# Mutations at a nanobody's interface with an Aquimonas DUF2845 protein

The surface covered by the nanobody combined a hydrophobic patch, an exposed tryptophan and acidic residues on and near a strand. It belonged to the target, a DUF2845 domain-containing protein from Aquimonas, whose sequence here may represent a single domain. All structures and binding effects were computed rather than measured, and may be mistaken.

Target sequence: MRRALILSLALLLPALASASPSHSERCGQSVITVGAPMTKLRACGTPWRIVTLVNEHGAAVAERWEFERDTGLALFTVQGGRVVRIERV

Starting nanobody: QVQLVESGGGVVQPGRSLRLSCAASGFTFSSYGMGWYRQAPGKQRELVAYILSNGLETRYADSVKGRFTISRDNSKNTMYLQMNSLKPEDTAVYYCARLGRFGSPKFYWGQGTQVTVSS

Co-folded model of the target and the binder:
């Protein structure tokens, strides 16, 4: 069973080897950057999947919100109500 | 203009199967994720299954996993839902949806097709 369980482990997955860091993603006339509140991210659309990221003890530490873009996916890691990481696939 | 037309609904006995189709027009079908939603009387519309634009990633509600299969044929602009081992609690109007994308969140809906599972 493959899941993005720990932020540091996401870099080791073969499917995520094609993912690249992104500084921002356009949402209409606004831009979502690292540090943005999740309420601004929620306004950009409905993620097709939200993956709960857990630490080695099974405690939830973040969520990865996954959106389809025109080409590929946009992945937003949300922690403490804010975007902490943005990736493209 | 976006058009989504569902077909394949009907009345069936428990344990039987149905196959729903959604014919799409008015947009580039292969560029959008698609989904099936359902709504039973007195309940909110709920997700049944998603399929991404490339047809390779799918997601199912827990209540239908292992019984329902979503698929799409981008060459025919059509999405499908194979519904096996139907139960009375699957009784609902089933809606085809074109999903939003990041930055363009609007969903588009078909008119729905009735599925009734009863003795």
């Amino acid at each position: 069973m493959r899941r993005a369980l720990i932020l540091s482990l996401a870099l080791l997955l073969p499917a995520l080897a094609s993912a690249s860091p992104s500084h921002s993603e356009r949402c209409g006339q606004s831009v979502i950057t690292v540090g943005a509140p999740m309420t601004k991210l929620r306004a950009c659309g409905t993620p097709w999947r939200i993956v709960t990221l857990v630490n080695e003890h099974g405690a939830a530490v973040a969520e990865r919100w996954e959106f389809e873009r025109d080409t590929g996916l946009a992945l937003f890691t949300v922690q403490g109500g804010r975007v902490v990481r943005i990736e493209r696939v | 203009q976006v058009q989504l037309v569902e077909s394949g609904g009907g009345v069936v006995q428990p344990g039987r199967s149905l196959r729903l189709s959604c014919a799409a027009s008015g947009f580039t079908f292969s560029s959008y994720g698609m989904g099936w939603y359902r709504q039973a009387p007195g309940k909110q519309r709920e997700l049944v299954a998603y399929i991404l634009s490339n047809g390779l990633e799918t997601r199912y509600a827990d209540s239908v996993k292992g019984r329902f299969t979503i698929s799409r044929d981008n060459s025919k602009n059509t999405m499908y839902l194979q519904m096996n081992s139907l139960k009375p609690e699957d009784t609902a109007v089933y809606y085809c949806a074109r999903l939003g994308r990041f930055g363009s969140p609007k969903f588009y809906w078909g008119q729905g097709t009735q599925v009734t599972v009863s003795s």

Residues were numbered sequentially along each chain, not by an antibody scheme. Initially, the binder's CDR2 loop lay against target Trp48 and Glu68, while CDR3 placed Phe102 in the hydrophobic patch. Every mutation was made in the template, meaning the best nanobody up to that point.

## The CDR3 tip and the CDR2 face

For R101G with F102V, the predicted binding outlook was strongly negative. Binder Arg101 had formed a salt bridge with target Asp70, and binder Phe102 had nestled among target Glu25, Arg26, Cys27, Leu41, Cys44, Phe67 and Phe76. The design could not be placed reliably on the target, and the effects of losing the charge and the ring were not separable.

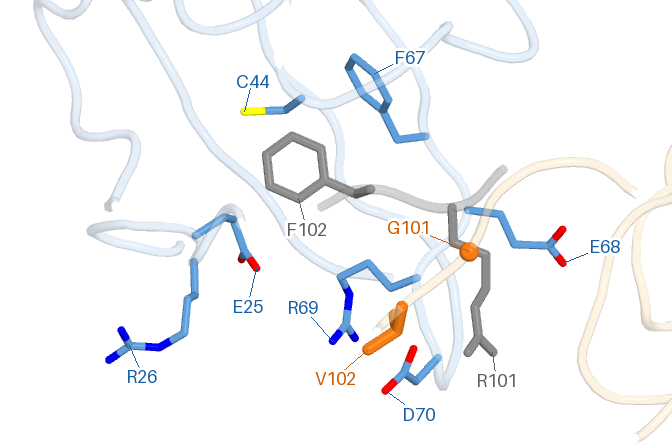
R101G and F102V are overlaid on the template's pose near target Phe67, Glu68 and Asp70, with old side chains gray, new ones orange and target residues blue. In every panel, a dashed line is a polar contact in that particular model; the text follows the consensus of the predictions, so the two can differ.

L52Y amounted to a large predicted setback. The leucine had rested against target Trp48 and Glu68, whereas tyrosine gave no dependable binding geometry. Its greater size or its polar hydroxyl may have been hard to accommodate.

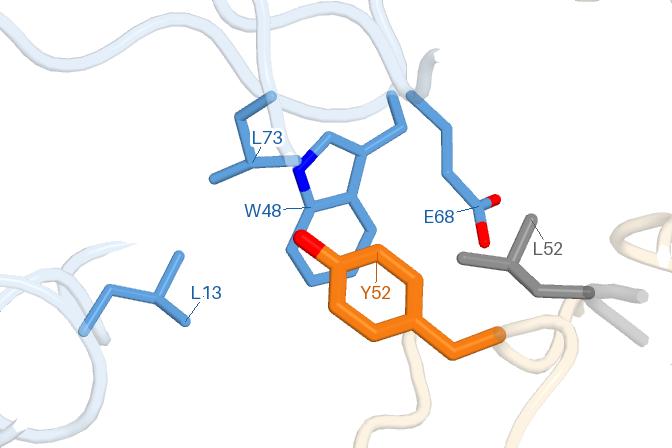
L52Y is shown beside target Trp48, Glu68 and Leu73.

Under Y50F and E57F, both in CDR2, modelled binding was worse. Both positions still touched target Trp48, but binder Arg59 lost that contact and binder Phe107 left target Thr46. Removing polar groups around the tryptophan apparently brought no net benefit, although neither mutation could be blamed individually.

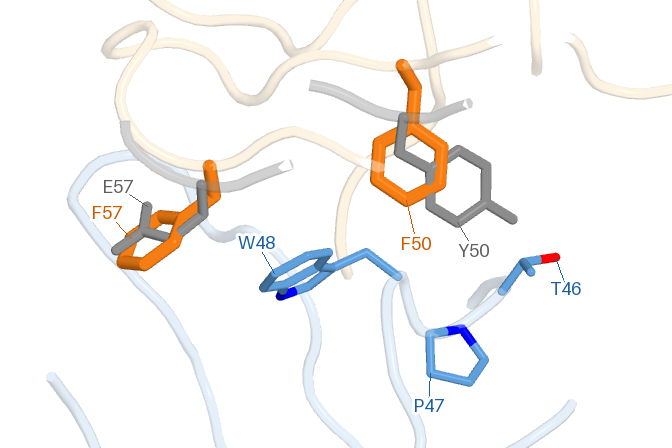
Y50F and E57F are shown with target Thr46, Pro47 and Trp48.

The E57Y design roughly kept the predicted strength of the template and was not carried forward. Tyrosine leaned on target Trp48 as glutamate had, while binder Phe107 again lost target Thr46. An aromatic ring here seemed to add little.

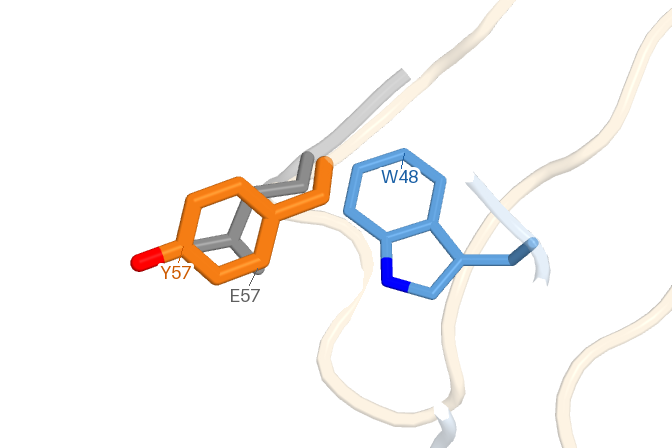
E57Y is shown next to target Trp48.

## CDR3 along target Thr46 and the acidic residues

Put simply, P105L was predicted to make the binder stick far less tightly. The proline had only grazed target Ala43, Cys44 and Gly45, yet the leucine design had no reliable placement. Because proline restricts the backbone, it may have mattered mainly by shaping CDR3.

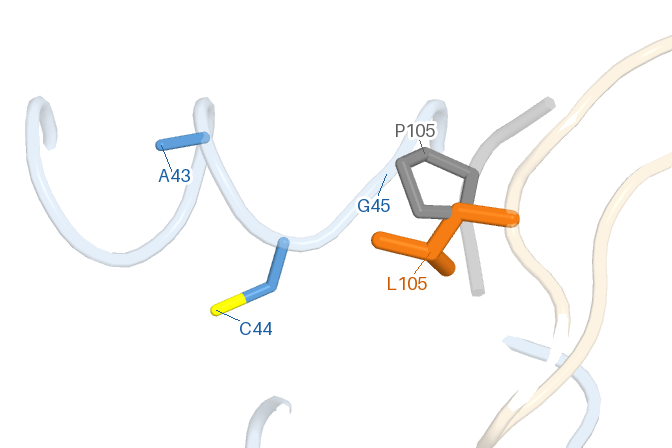
P105L is overlaid on the template's pose near target Ala43, Cys44 and Gly45.

The computed outlook for R101G alone was strongly negative. Glycine removed the side chain that had paired with target Asp70, and no trustworthy complex emerged. Lost contact and added loop flexibility were both plausible causes.

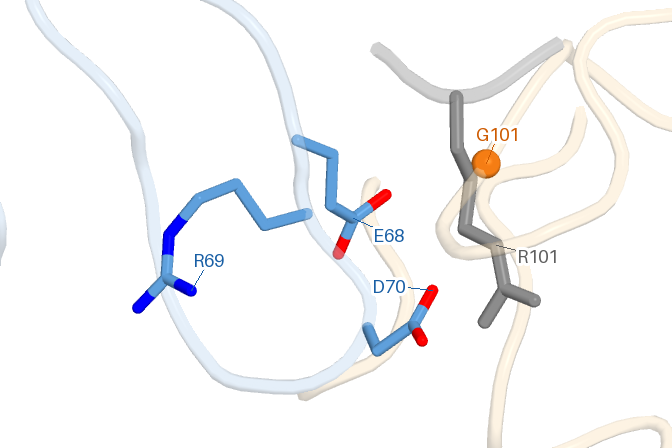
R101G is overlaid on the template's pose near target Glu68, Arg69 and Asp70.

R101K with F107D was a predicted improvement, and this design became the template. Binder Lys101 lay against target Glu68 and Arg69 instead of bridging to Asp70, so that salt bridge appeared dispensable. Binder Asp107 replaced ring packing on target Thr46 with a hydrogen bond, a natural match for a small polar residue. Binder Leu99 also gained contact with target Thr46 and Trp48, while binder Glu57 drew away from the tryptophan. Neither mutation could be credited alone.

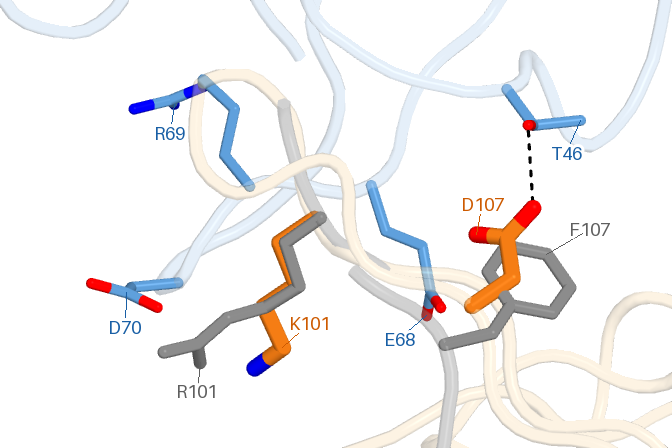
R101K and F107D are shown with target Thr46, Glu68, Arg69 and Asp70.

## Around target Glu68 and the hydrophobic patch

Under L52H and K101H, predicted binding was far worse. Both original side chains had touched target Glu68, and the double histidine design found no dependable fit. Histidine, more polar than leucine and shorter and less often charged than lysine, may have been a poor substitute at either site.

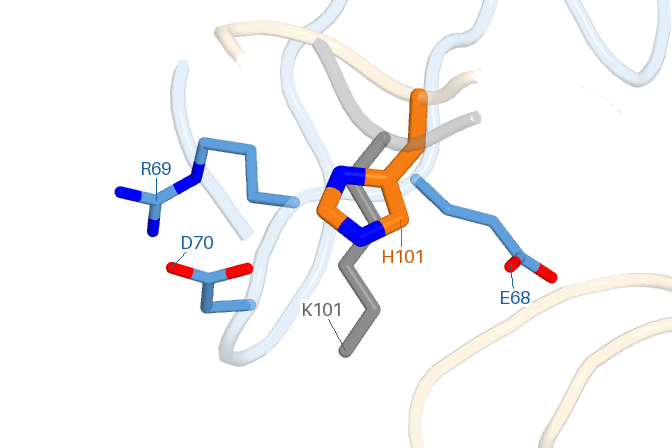
K101H is shown with target Glu68, Arg69 and Asp70.

The G33S design, altered in CDR1, lost modelled strength against the template. Glycine had hydrogen-bonded to target Glu68 through its backbone. Serine also bonded to that glutamate, but binder Leu52 no longer touched it, suggesting that even a small side chain disturbed the local fit.

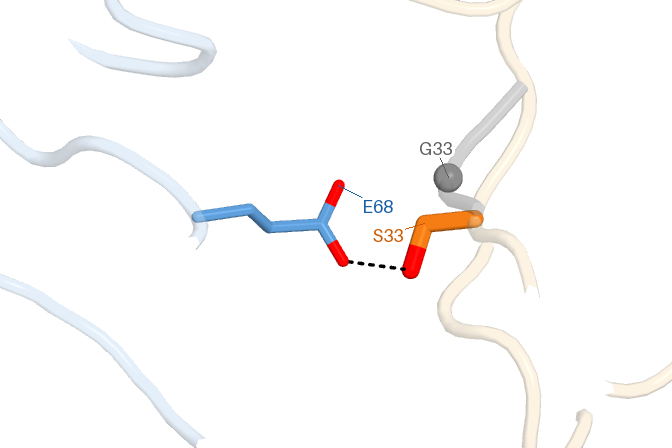
G33S is shown beside target Glu68.

L56F with F102L was expected to make the binder hold much less tightly. Binder position 56, in CDR2, made no lasting contact before or after. Binder Leu102 kept the backbone hydrogen bond to target Glu68, but exchanged target Glu25, Leu41 and Cys44 for Arg69 and Ala74, while binder Leu99 lost target Trp48. Leucine probably filled the patch less well, although its effect was not isolated.

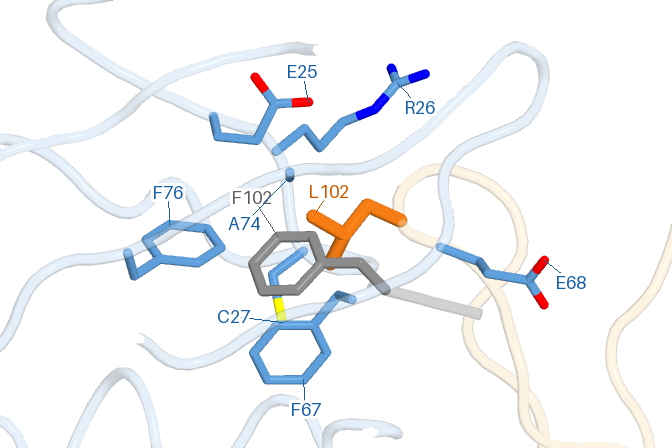
F102L is shown among target Glu25, Cys27, Phe67, Glu68, Ala74 and Phe76.

## The loops flanking target Trp48 and Thr46

For E57Y with G100Y, the predicted outlook was strongly negative. Binder Glu57 had only brushed target Trp48 and Leu73, and binder Gly100 had no persistent contact, yet the design could not be positioned reliably. Since E57Y had been neutral in the earlier template, distortion of CDR3 by Tyr100 was the likelier, though unproven, cause.

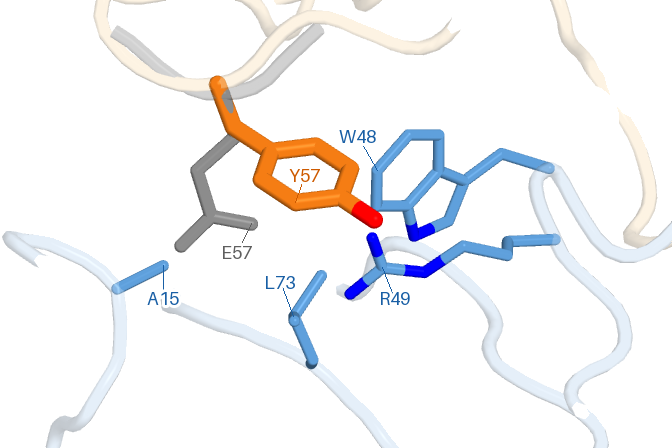
E57Y is overlaid on the template's pose near target Trp48, Arg49 and Leu73.

L52I with E57Y was a computed setback. Binder Ile52 retained target Trp48 and Glu68, and binder Tyr57 settled against the tryptophan. Binder Tyr50 even gained a hydrogen bond to target Glu68, and binder Phe102 reached target Ile32. These contacts did not explain the decline.

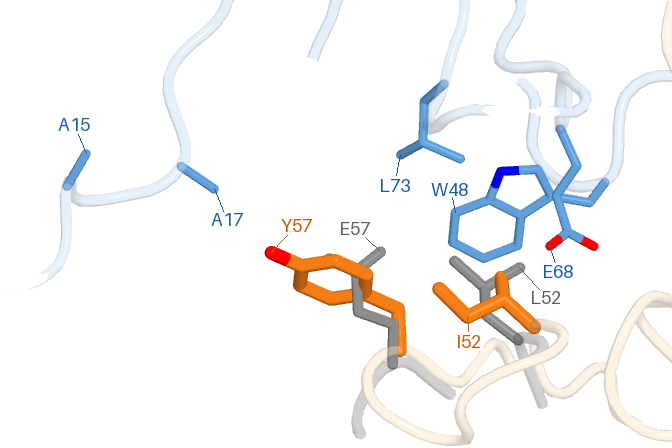
L52I and E57Y are shown with target Trp48, Glu68 and Leu73.

Under L52T, modelled binding was far worse. Threonine kept target Trp48 but lost Glu68, and renewed contact between binder Glu57 and the tryptophan did not compensate. The site seemed to need more nonpolar surface than threonine offered.

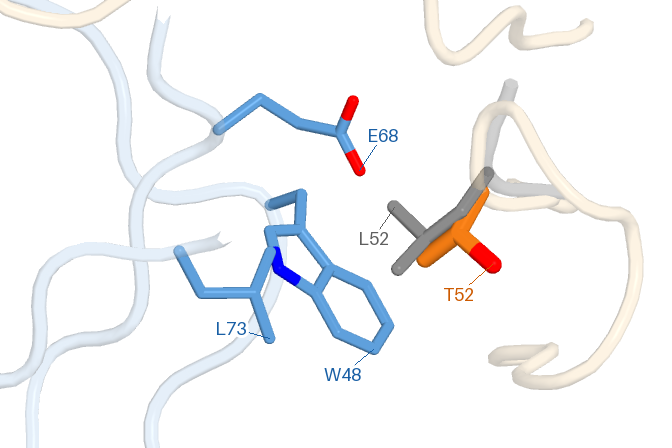
L52T is shown with target Trp48, Glu68 and Leu73.

The D107H design lost predicted strength relative to the template. The hydrogen bond to target Thr46 gave way to a glancing contact, and binder Leu99 left target Thr46 and Trp48. Binder Glu57 and Pro105 gained contacts with target Trp48 and Cys44, respectively, but these apparently counted for less than the arrangement around aspartate.

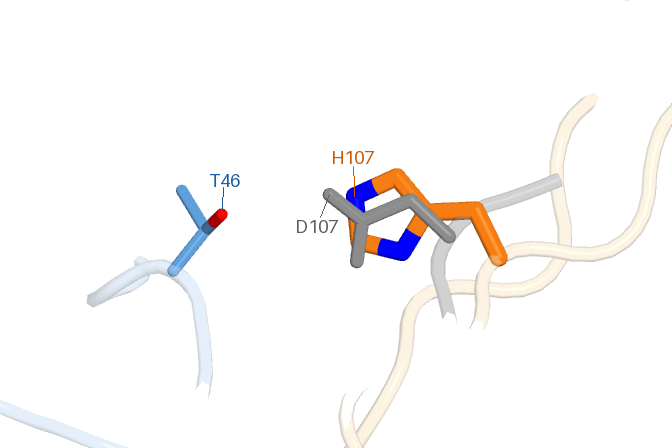
D107H is shown beside target Thr46.

In short, G33K with D107Y was predicted to loosen the binder's grip greatly. Binder Gly33 and Asp107 had hydrogen-bonded to target Glu68 and Thr46, respectively, and the new design had no credible bound arrangement. Either larger side chain could have crowded its site.

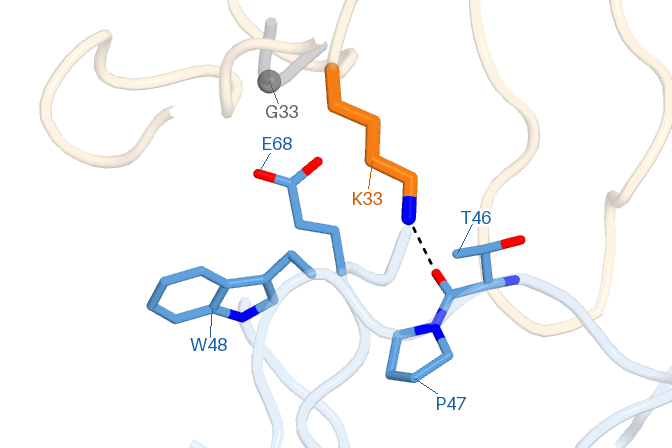
G33K is shown with target Thr46, Trp48 and Glu68.

The computed outlook for L52F was positive, and this design became the template. Phenylalanine kept target Trp48 and Glu68 and extended to Leu73. The binder's framework also joined in: its Tyr37 hydrogen-bonded to the backbone of target Trp48, and its Leu47 met target Trp48 and Arg49. A large, wholly nonpolar ring seemed to suit the site. This pointed to the hydroxyl as the liability in L52Y, although that mutation was made in a different template.

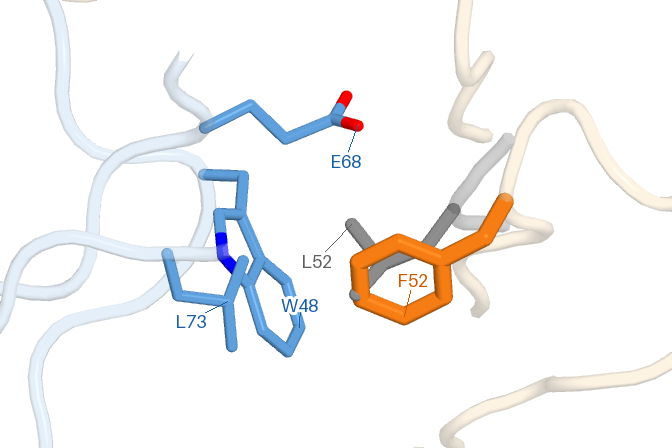
L52F is shown with target Trp48, Glu68 and Leu73.

F52L with K101G was a large predicted setback. The contact with target Leu73 and the new framework contacts disappeared, and binder Gly101 only skimmed target Cys44, Gly45 and Glu68. New hydrogen bonds from binder Ser53 to target Glu68, and contact between binder Phe102 and target Ile32, did not compensate. Earlier designs suggested that both mutations contributed.

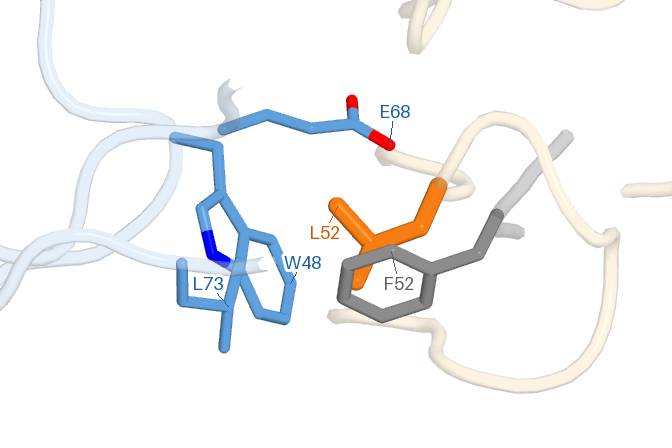
F52L is shown with target Trp48, Glu68 and Leu73.

## The interface as a whole

The best design carried L52F, R101K and F107D. It was predicted to bind far better than the starting nanobody, with a confidently modelled interface.

Final nanobody: QVQLVESGGGVVQPGRSLRLSCAASGFTFSSYGMGWYRQAPGKQRELVAYIFSNGLETRYADSVKGRFTISRDNSKNTMYLQMNSLKPEDTAVYYCARLGKFGSPKDYWGQGTQVTVSS

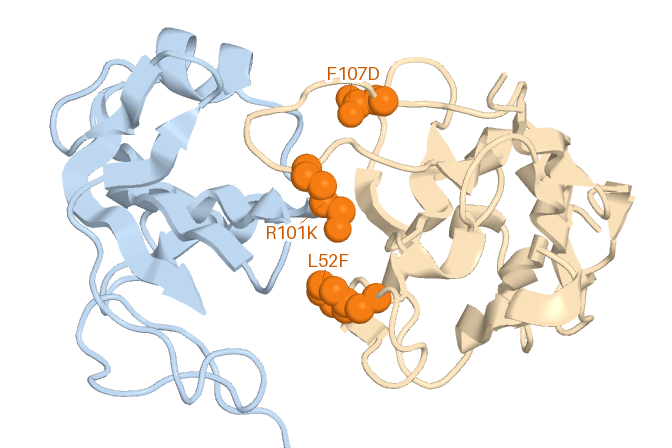
The final complex is shown with the target pale blue, the binder pale orange and side chains that differ from the start as orange spheres.

The predictions favored two aromatic anchors on the binder: Phe102 in the target's hydrophobic patch, and Phe52 against target Trp48, Glu68 and Leu73. Backbone hydrogen bonds joined binder Phe102 to target Glu68 and binder Gly103 to target Cys44, while binder Tyr37, Leu47, Tyr50, Arg59 and Leu99 surrounded target Trp48. In CDR3, the preferred combination was a long, positive side chain at 101 beside target Glu68 and a short hydrogen-bond acceptor at 107 facing target Thr46, supplied by lysine and aspartate.

The predictions also favored keeping binder Gly33 and Pro105, and probably Gly100. They disfavored polar side chains at 52, glycine at 101, histidine at 107 and, on the evidence of paired mutations only, smaller aliphatic residues at 102. Aromatic residues at binder position 57 brought no predicted gain.